# Substitutions in a nanobody against FliW

The target was the flagellar assembly protein FliW from Sporomusaceae.

Target sequence: MKIQSTRFGELNVSEDDVIYFSKGLPGFAEEQRFALLPQGEESPFFFLQSTQDPNLTFLLVDPFSFFKEYHFEIDDKLVVQLGLSSEQPPMALCIVNVPQGKTQDMTANLSAPIIINRFARLGRQVVLTDTSYSLRQRLYLSKEEGGQ

Starting nanobody, numbered sequentially along the chain: QVQLQESGGGLVQAGGSLRLSCAASGGTDGIFYMGWFRQAPGKEREFVAASFWLFGTTYYADSVRGRFTISRDNAKNTVYLEMNSLKPEDTAVYYCAAETLSDGAGVIPRPLEFWGQGTQVTVSS

The predicted pose of the binder on its target:
Amino acid sequence: MKIQSTRFGELNVSEDDVIYFSKGLPGFAEEQRFALLPQGEESPFFFLQSTQDPNLTFLLVDPFSFFKEYHFEIDDKLVVQLGLSSEQPPMALCIVNVPQGKTQDMTANLSAPIIINRFARLGRQVVLTDTSYSLRQRLYLSKEEGGQ
Amino acid sequence: QVQLQESGGGLVQAGGSLRLSCAASGGTDGIFYMGWFRQAPGKEREFVAASFWLFGTTYYADSVRGRFTISRDNAKNTVYLEMNSLKPEDTAVYYCAAETLSDGAGVIPRPLEFWGQGTQVTVSS
Repeated sequence: MKIQSTRFGELNVSEDDVIYFSKGLPGFAEEQRFALLPQGEESPFFFLQSTQDPNLTFLLVDPFSFFKEYHFEIDDKLVVQLGLSSEQPPMALCIVNVPQGKTQDMTANLSAPIIINRFARLGRQVVLTDTSYSLRQRLYLSKEEGGQ
Repeated sequence: QVQLQESGGGLVQAGGSLRLSCAASGGTDGIFYMGWFRQAPGKEREFVAASFWLFGTTYYADSVRGRFTISRDNAKNTVYLEMNSLKPEDTAVYYCAAETLSDGAGVIPRPLEFWGQGTQVTVSS
């Protein structure tokens, strides 16, 4: 399918890469269909592009690429709502903030991951209430150790 | 305020090459996206190419892929568009655009903020 993006131009997107969000995303409850675009081969970053609003793009990251200890439970309601199973496991992505475009200062929202069933093409943002994960977790440590 | 100034447009024959420049000034610290757009007479403005600051990632419209190259000189806050194998269909006013992440959000729910005045590219057959 063809979609429009202010930042990427016209995109040809497989229907398999379009995710349905029945509750939308934060501040955008009416935006329910997003194309999930990998930033690059084997990159932990993704763009989530609205199929309806060309201006609306989220930058996402795979939190497990940076935080091996990151863990949370997915409640039974969400498992049913997203059709998750051992054969259809969840994918978790977190919204990234890049202050003033500086990669070294980027943060991820670990307290409200986006949970995706890539097989059913369903997604939902979930606020974690049983954890103390940060809304603004730095992805990179101090400048002394680039790539940590 | 970010200000953008394009240069390098002109008249060139089909098959020729041209290099456009877009210099950014006035509060450039937060620029994370710079892109090229073009508008032919009587048509809507269309995307050509873009560069994201974060990863050096570049994107191209299908009509220019393999012929045009976007590059950036961060020290000069300047983006370039190298246009090769030009066709008459590439005739347009070319605009540079930029966006800042002033609040640092990964959410970009608005039109691009800053635009240059444009530079004319004319490709004769």

All structures and effects of sequence changes were inferred from computational predictions, and none was measured.

## The CDR2 and CDR3 loops

The first variant combined F55Y in the binder's CDR2 with G104D in CDR3. Neither original residue had assignable contacts, because the starting design could not be placed reliably on FliW. The pair weakened predicted binding. The pose remained uncertain, leaving no structural explanation, and the starting design stayed the current lead.

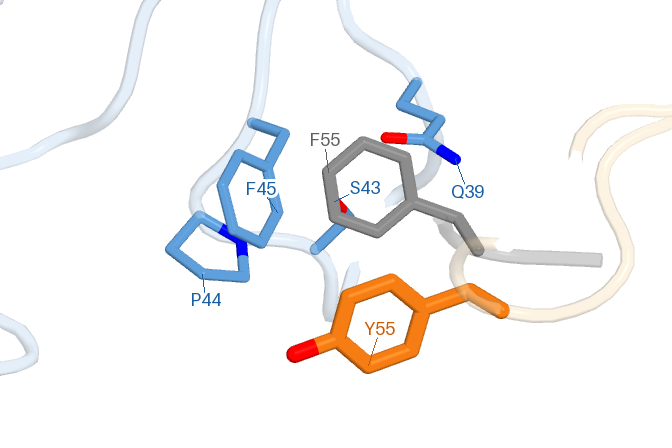
F55Y is shown with the old binder laid onto the new pose, the old side chain gray, the new one orange, and target Gln39, Ser43, Pro44 and Phe45 blue. Here and below, any dashes link polar atoms that lie close in one sampled model; the description keeps to bonds found in a majority of the models.

Carrying F55L and P111L, again at positions without known partners, the binder was about unchanged in predicted binding relative to the current lead. Replacing an aromatic ring and a rigid proline with leucines did not settle the pose, and neither substitution was kept.

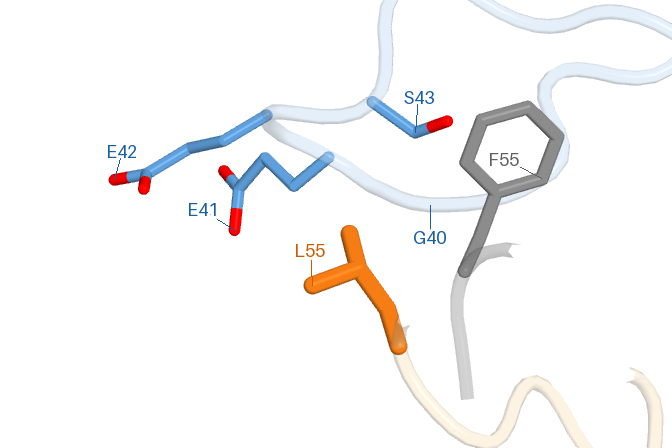
F55L is shown near target Gly40, Glu41, Glu42 and Ser43, with the old binder superposed on the new pose.

Through V107N and L112W, two aliphatic CDR3 residues of uncertain placement became an amide and a large aromatic, and modelled affinity fell. No dependable complex emerged to show why.

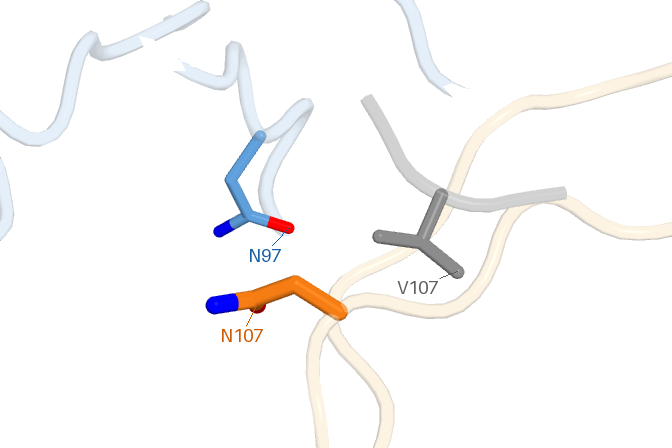
V107N is shown near target Asn97, with the old binder superposed on the new pose.

R110G removed a long, positively charged CDR3 side chain with no established contacts. When it was modelled, the complex was stabilized. A defined pose appeared, with the backbone of binder Gly110 hydrogen-bonded to target Arg7. Removing the arginine may have relieved repulsion between like charges or let the loop bend more easily. This variant became the current lead.

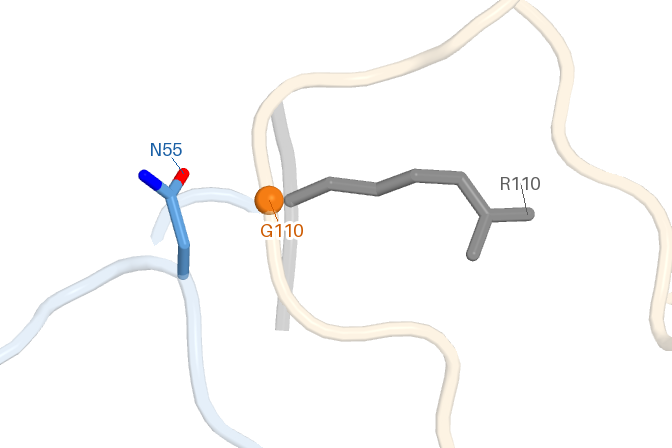
R110G is shown beside target Asn55.

G110Y placed an aromatic ring on the residue whose backbone bonded to target Arg7. The prediction flagged affinity as down. The pose became uncertain again, perhaps because tyrosine suited the local shape of the loop poorly, and glycine was retained.

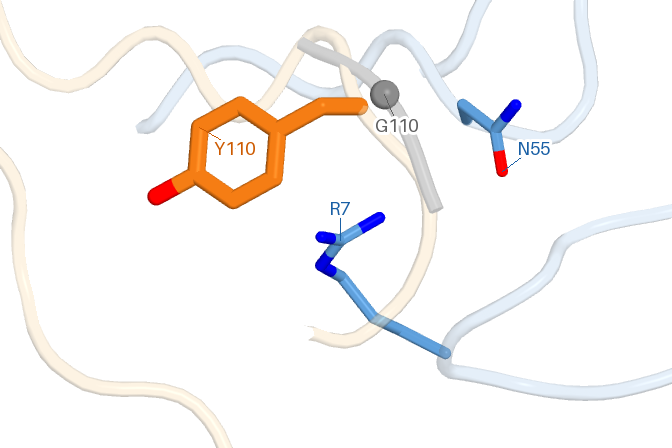
G110Y is shown with target Arg7 and Asn55.

## Around target Phe8, Thr57 and Arg7

Y59L and A105N changed binder Tyr59, which rested against target Phe8, and binder Ala105, which only grazed target Val96 and Asn97. Together they greatly weakened predicted binding. The variant had no reliable placement and was dropped. Losing the contact between aromatic rings was a plausible cause, although the new asparagine could also have contributed.

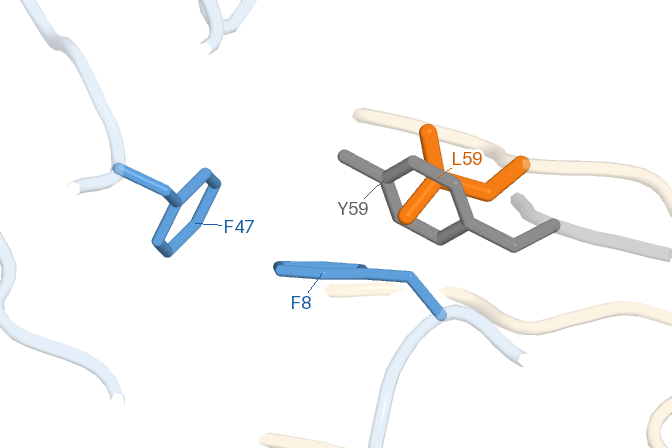
Y59L is shown with target Phe8 and Phe47.

I108L altered a CDR3 residue whose backbone hydrogen-bonded to target Arg7. Carrying it, the binder was improved in predicted binding over the current lead, which it replaced. Binder Leu108 packed against target Arg7 and Thr57 and paired its backbone with that of Thr57. Binder Gly104 also gained a backbone bond to target Val98, and binder Pro111 met target Asn55, while binder Phe55 lost contact with target Leu59. Moving the side-chain branch away from the backbone probably helped CDR3 lie along the target's strands.

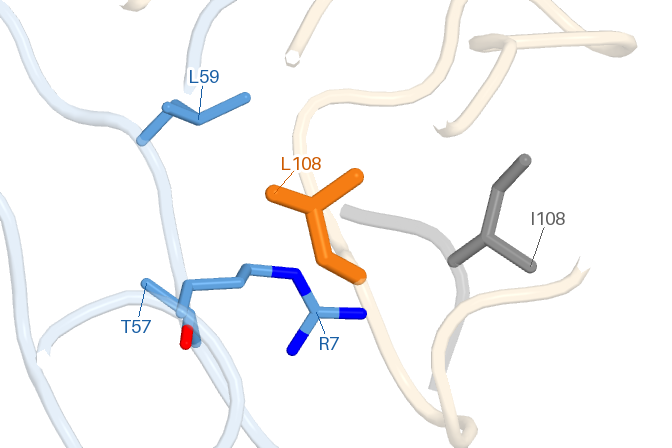
I108L is shown with target Arg7, Thr57 and Leu59.

Through E99D, the CDR3 glutamate that formed a salt bridge with target Arg7 was shortened by one carbon, and expected affinity fell. Binder Asp99 still made the bridge, and binder Phe55 regained target Leu59, so the contacts did not explain the loss. Glutamate, which was kept, may have reached the arginine with less strain.

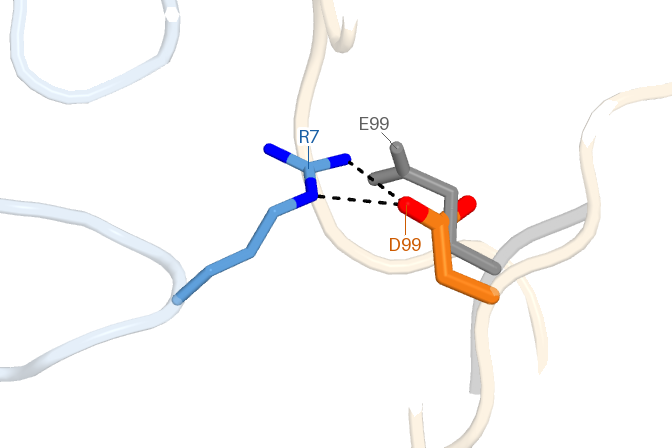
E99D is shown with target Arg7.

## CDR3 near target Phe28 and Arg7

V107I and G110H changed binder Val107, which lay against target Phe28 and Phe58, and binder Gly110, with its backbone bond to target Arg7. When the pair was modelled, the complex was stabilized, and both entered the current lead. The new residues preserved those contacts, and binder Phe55 returned to target Leu59. Isoleucine may have filled the aromatic patch more fully, but neither substitution was tested alone. Histidine showed that position 110 did not require glycine.

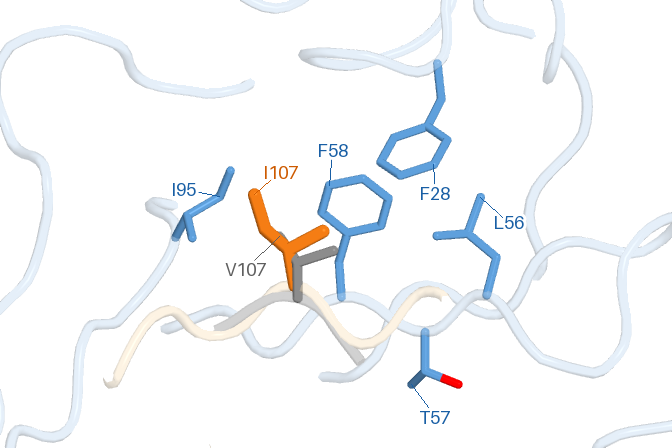
V107I is shown among target Phe28, Leu56, Thr57, Phe58 and Ile95.

E99Q neutralized the binder's salt-bridge partner for target Arg7 while preserving its length. Computed affinity came back sharply down. The variant could no longer be positioned with confidence, suggesting that the negative charge helped anchor the interface.

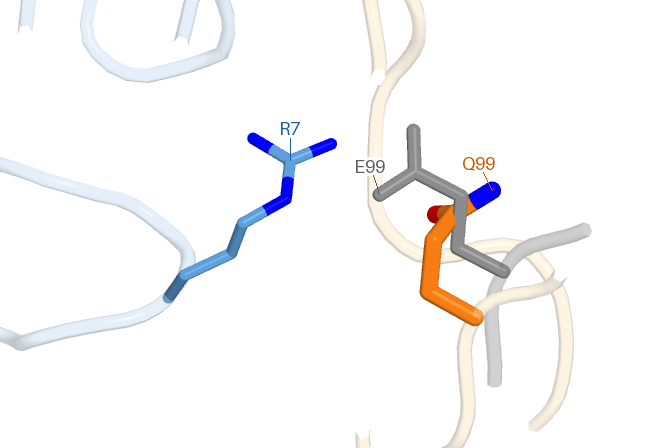
E99Q is shown with target Arg7.

G106V and I107D replaced binder Gly106, whose backbone paired with target Leu59 and Val96, and binder Ile107, seated on target Phe28 and Phe58. The pair severely weakened predicted binding, and no trustworthy pose remained. Burying a carboxylate against phenylalanines is costly, and valine might have distorted the backbone pairing, but their effects could not be separated.

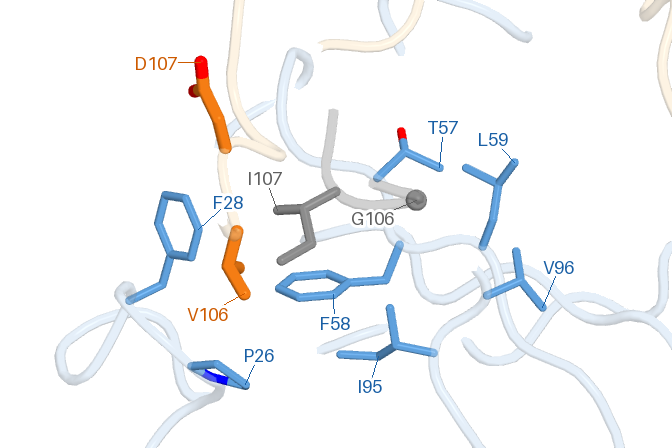
G106V and I107D are overlaid on the earlier pose, near target Phe28, Phe58, Leu59 and Val96.

## Around the target's Val98 loop

L101F and P109S changed binder Leu101, which touched target Val98, and binder Pro109, which touched target Phe28. With both, the binder was improved in predicted binding and became the current lead. Its Phe101 reached target Leu59 and Gly101 as well as Val98, its Ser109 stayed on target Phe28, and its Phe52 exchanged a contact with target Arg7 for one with Leu59. Broader hydrophobic coverage was a likely benefit, though release of the proline's constraint may also have mattered.

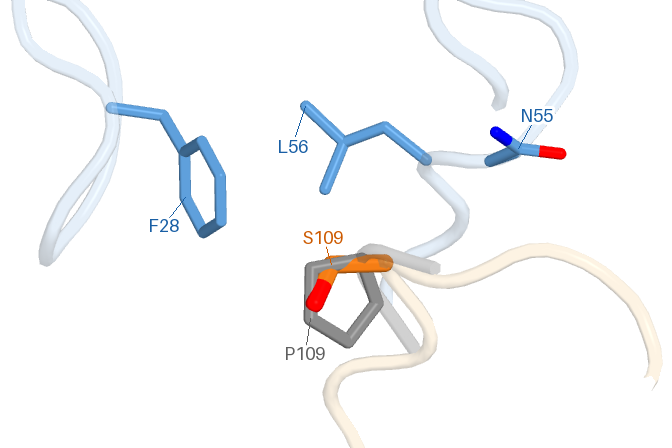
P109S is shown with target Phe28, Asn55 and Leu56.

Through S102R, a CDR3 serine with no persistent target contact became arginine, and modelled affinity held about steady. The arginine found no regular partner either, presumably remaining in solvent, and was not carried forward.

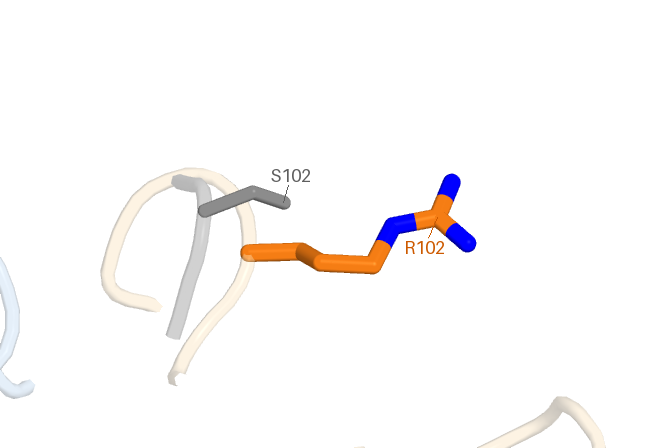
S102R is shown with no target residue close enough to draw.

G30W and Y59D altered CDR1 and CDR2 together. Binder Gly30 had shared a backbone hydrogen bond with target Gln100, while binder Tyr59 leaned on target Phe8 and hydrogen-bonded to target Gln39. When they were modelled, the complex was strongly destabilized. The tryptophan lay against target Gln100 and Gly101 without the backbone bond, the aspartate only brushed target Phe8 and Leu11, and binder Phe52 left target Leu59. Either substitution could have been responsible, although this was another large loss accompanying the removal of binder Tyr59.

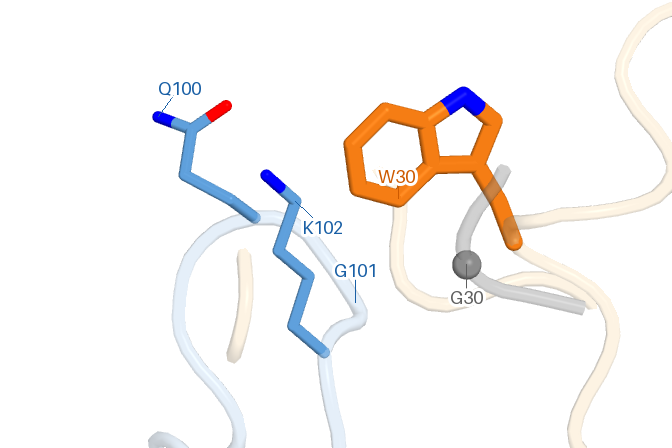
G30W is shown with target Gln100, Gly101 and Lys102.

## The target's strands and Arg7

G106S and L108M changed two binder residues that paired with the target's backbone: Gly106 with target Leu59 and Val96, and Leu108 with target Thr57. That binder leucine also packed against target Arg7, Thr57 and Leu59. Predicted affinity registered a drop. The serine touched target Asn97 but lacked the glycine's bonds, while the methionine kept its backbone bond and traded target Leu59 for Phe47. Binder Phe52 also lost target Leu59. Poorer pairing, reduced coverage of that leucine, or both may have caused the decline.

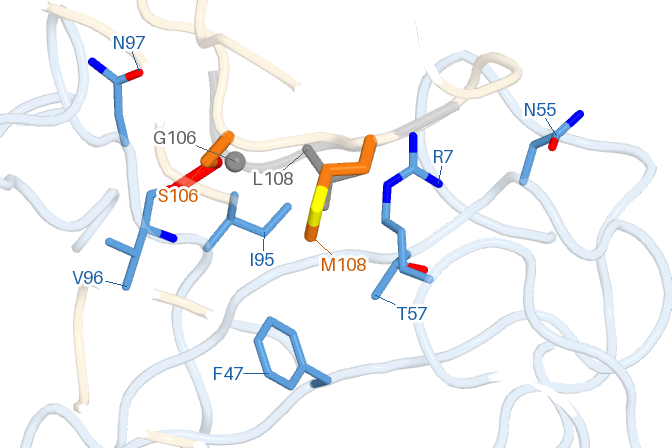
L108M and G106S are shown with target Arg7, Phe47, Thr57, Val96 and Asn97.

Y33D replaced a CDR1 tyrosine that lay against target Arg7 and hydrogen-bonded to its backbone. The substitution greatly weakened predicted binding and left the pose unresolved. A negative charge near arginine apparently could not make up for the tyrosine's ring and reach.

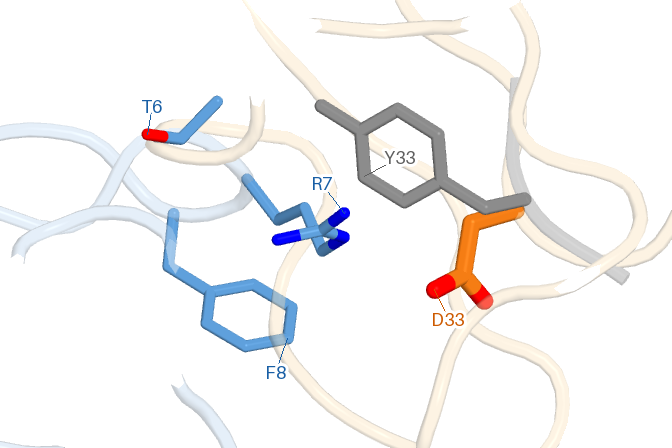
Y33D is overlaid on the earlier pose, beside target Thr6, Arg7 and Phe8.

Carrying E99H in place of the glutamate bridged to target Arg7, the binder was heavily impaired in predicted binding relative to the current lead. The histidine scarcely reached that arginine, binder Phe52 lost target Leu59, and binder Tyr59 lost its bond to target Gln39. Together with the aspartate and glutamine variants, this suggested that position 99 needed charge most, and length as well.

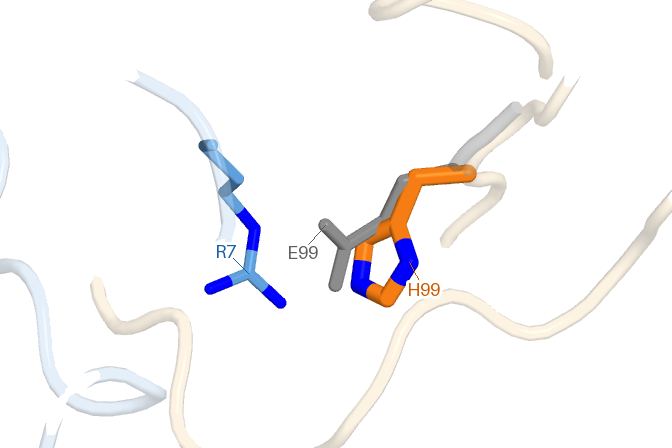
E99H is shown with target Arg7.

Through G106W, the binder glycine paired with target Leu59 and Val96 acquired a bulky side chain, and expected affinity fell. The tryptophan preserved the backbone bonds and packed against target Phe47, Thr57, Phe58, Leu59 and Val98, while binder Leu112 gained target Arg7. However, binder Phe52 and Leu108 both lost target Leu59, and binder Tyr59 lost its bond to target Gln39. The ring seemed to find room by displacing more useful contacts, and it was not kept.

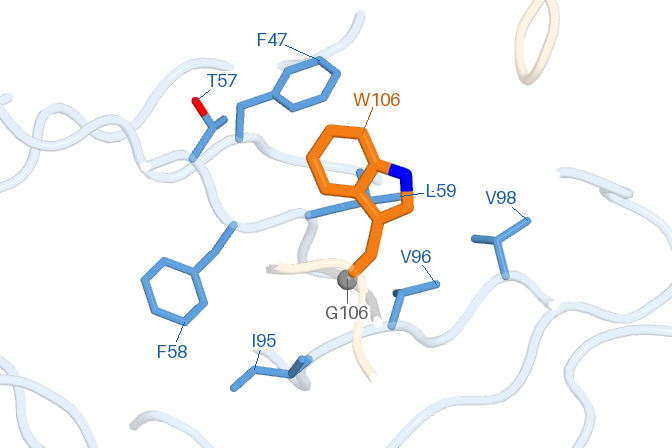
G106W is shown among target Phe47, Thr57, Phe58, Leu59, Val96 and Val98.

## The whole interface

The best design carried L101F, V107I, I108L, P109S and R110H, the last reached by way of glycine. All lay in CDR3. It was predicted to bind far better than the starting design, with a confidently modelled interface.

Final sequence: QVQLQESGGGLVQAGGSLRLSCAASGGTDGIFYMGWFRQAPGKEREFVAASFWLFGTTYYADSVRGRFTISRDNAKNTVYLEMNSLKPEDTAVYYCAAETFSDGAGILSHPLEFWGQGTQVTVSS

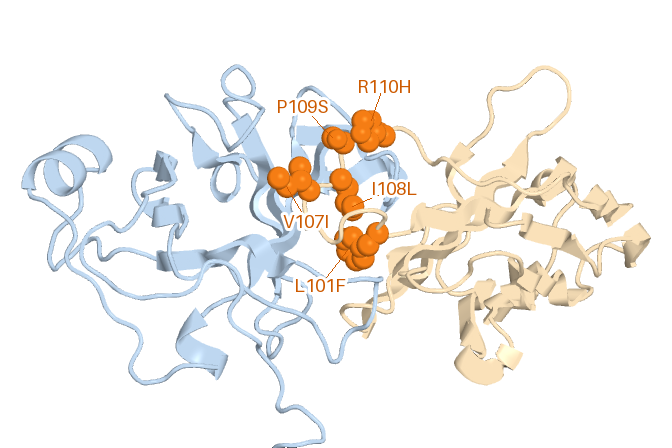
The final complex is shown with the target pale blue, the binder pale orange, and side chains that differ from the start as orange spheres.

The predictions favored a CDR3 that paired its backbone with FliW: binder Gly104 with target Val98, binder Gly106 with target Leu59 and Val96, and binder Leu108 with target Thr57. Leucine was preferred to isoleucine at 108. Hydrophobic side chains flanked this pairing, with binder Ile107 on target Phe28 and Phe58, and binder Phe52, Phe55 and Phe101 around target Leu59. The gains with Ile107 and Phe101 each came alongside another substitution.

Around target Arg7, the predictions favored glutamate at binder position 99 and tyrosine at 33, with glycine or histidine at 110 offering a backbone hydrogen bond. Binder Tyr59, contacting target Phe8 and Gln39, also appeared worth preserving, though it was never changed alone.

They disfavored shortening or neutralizing binder Glu99, placing aspartate at 33, and having arginine or tyrosine at 110. Aspartate at 59 or 107 fared badly in paired substitutions, and every variant that replaced binder Gly106 lost predicted affinity, even when the new side chain made additional contacts.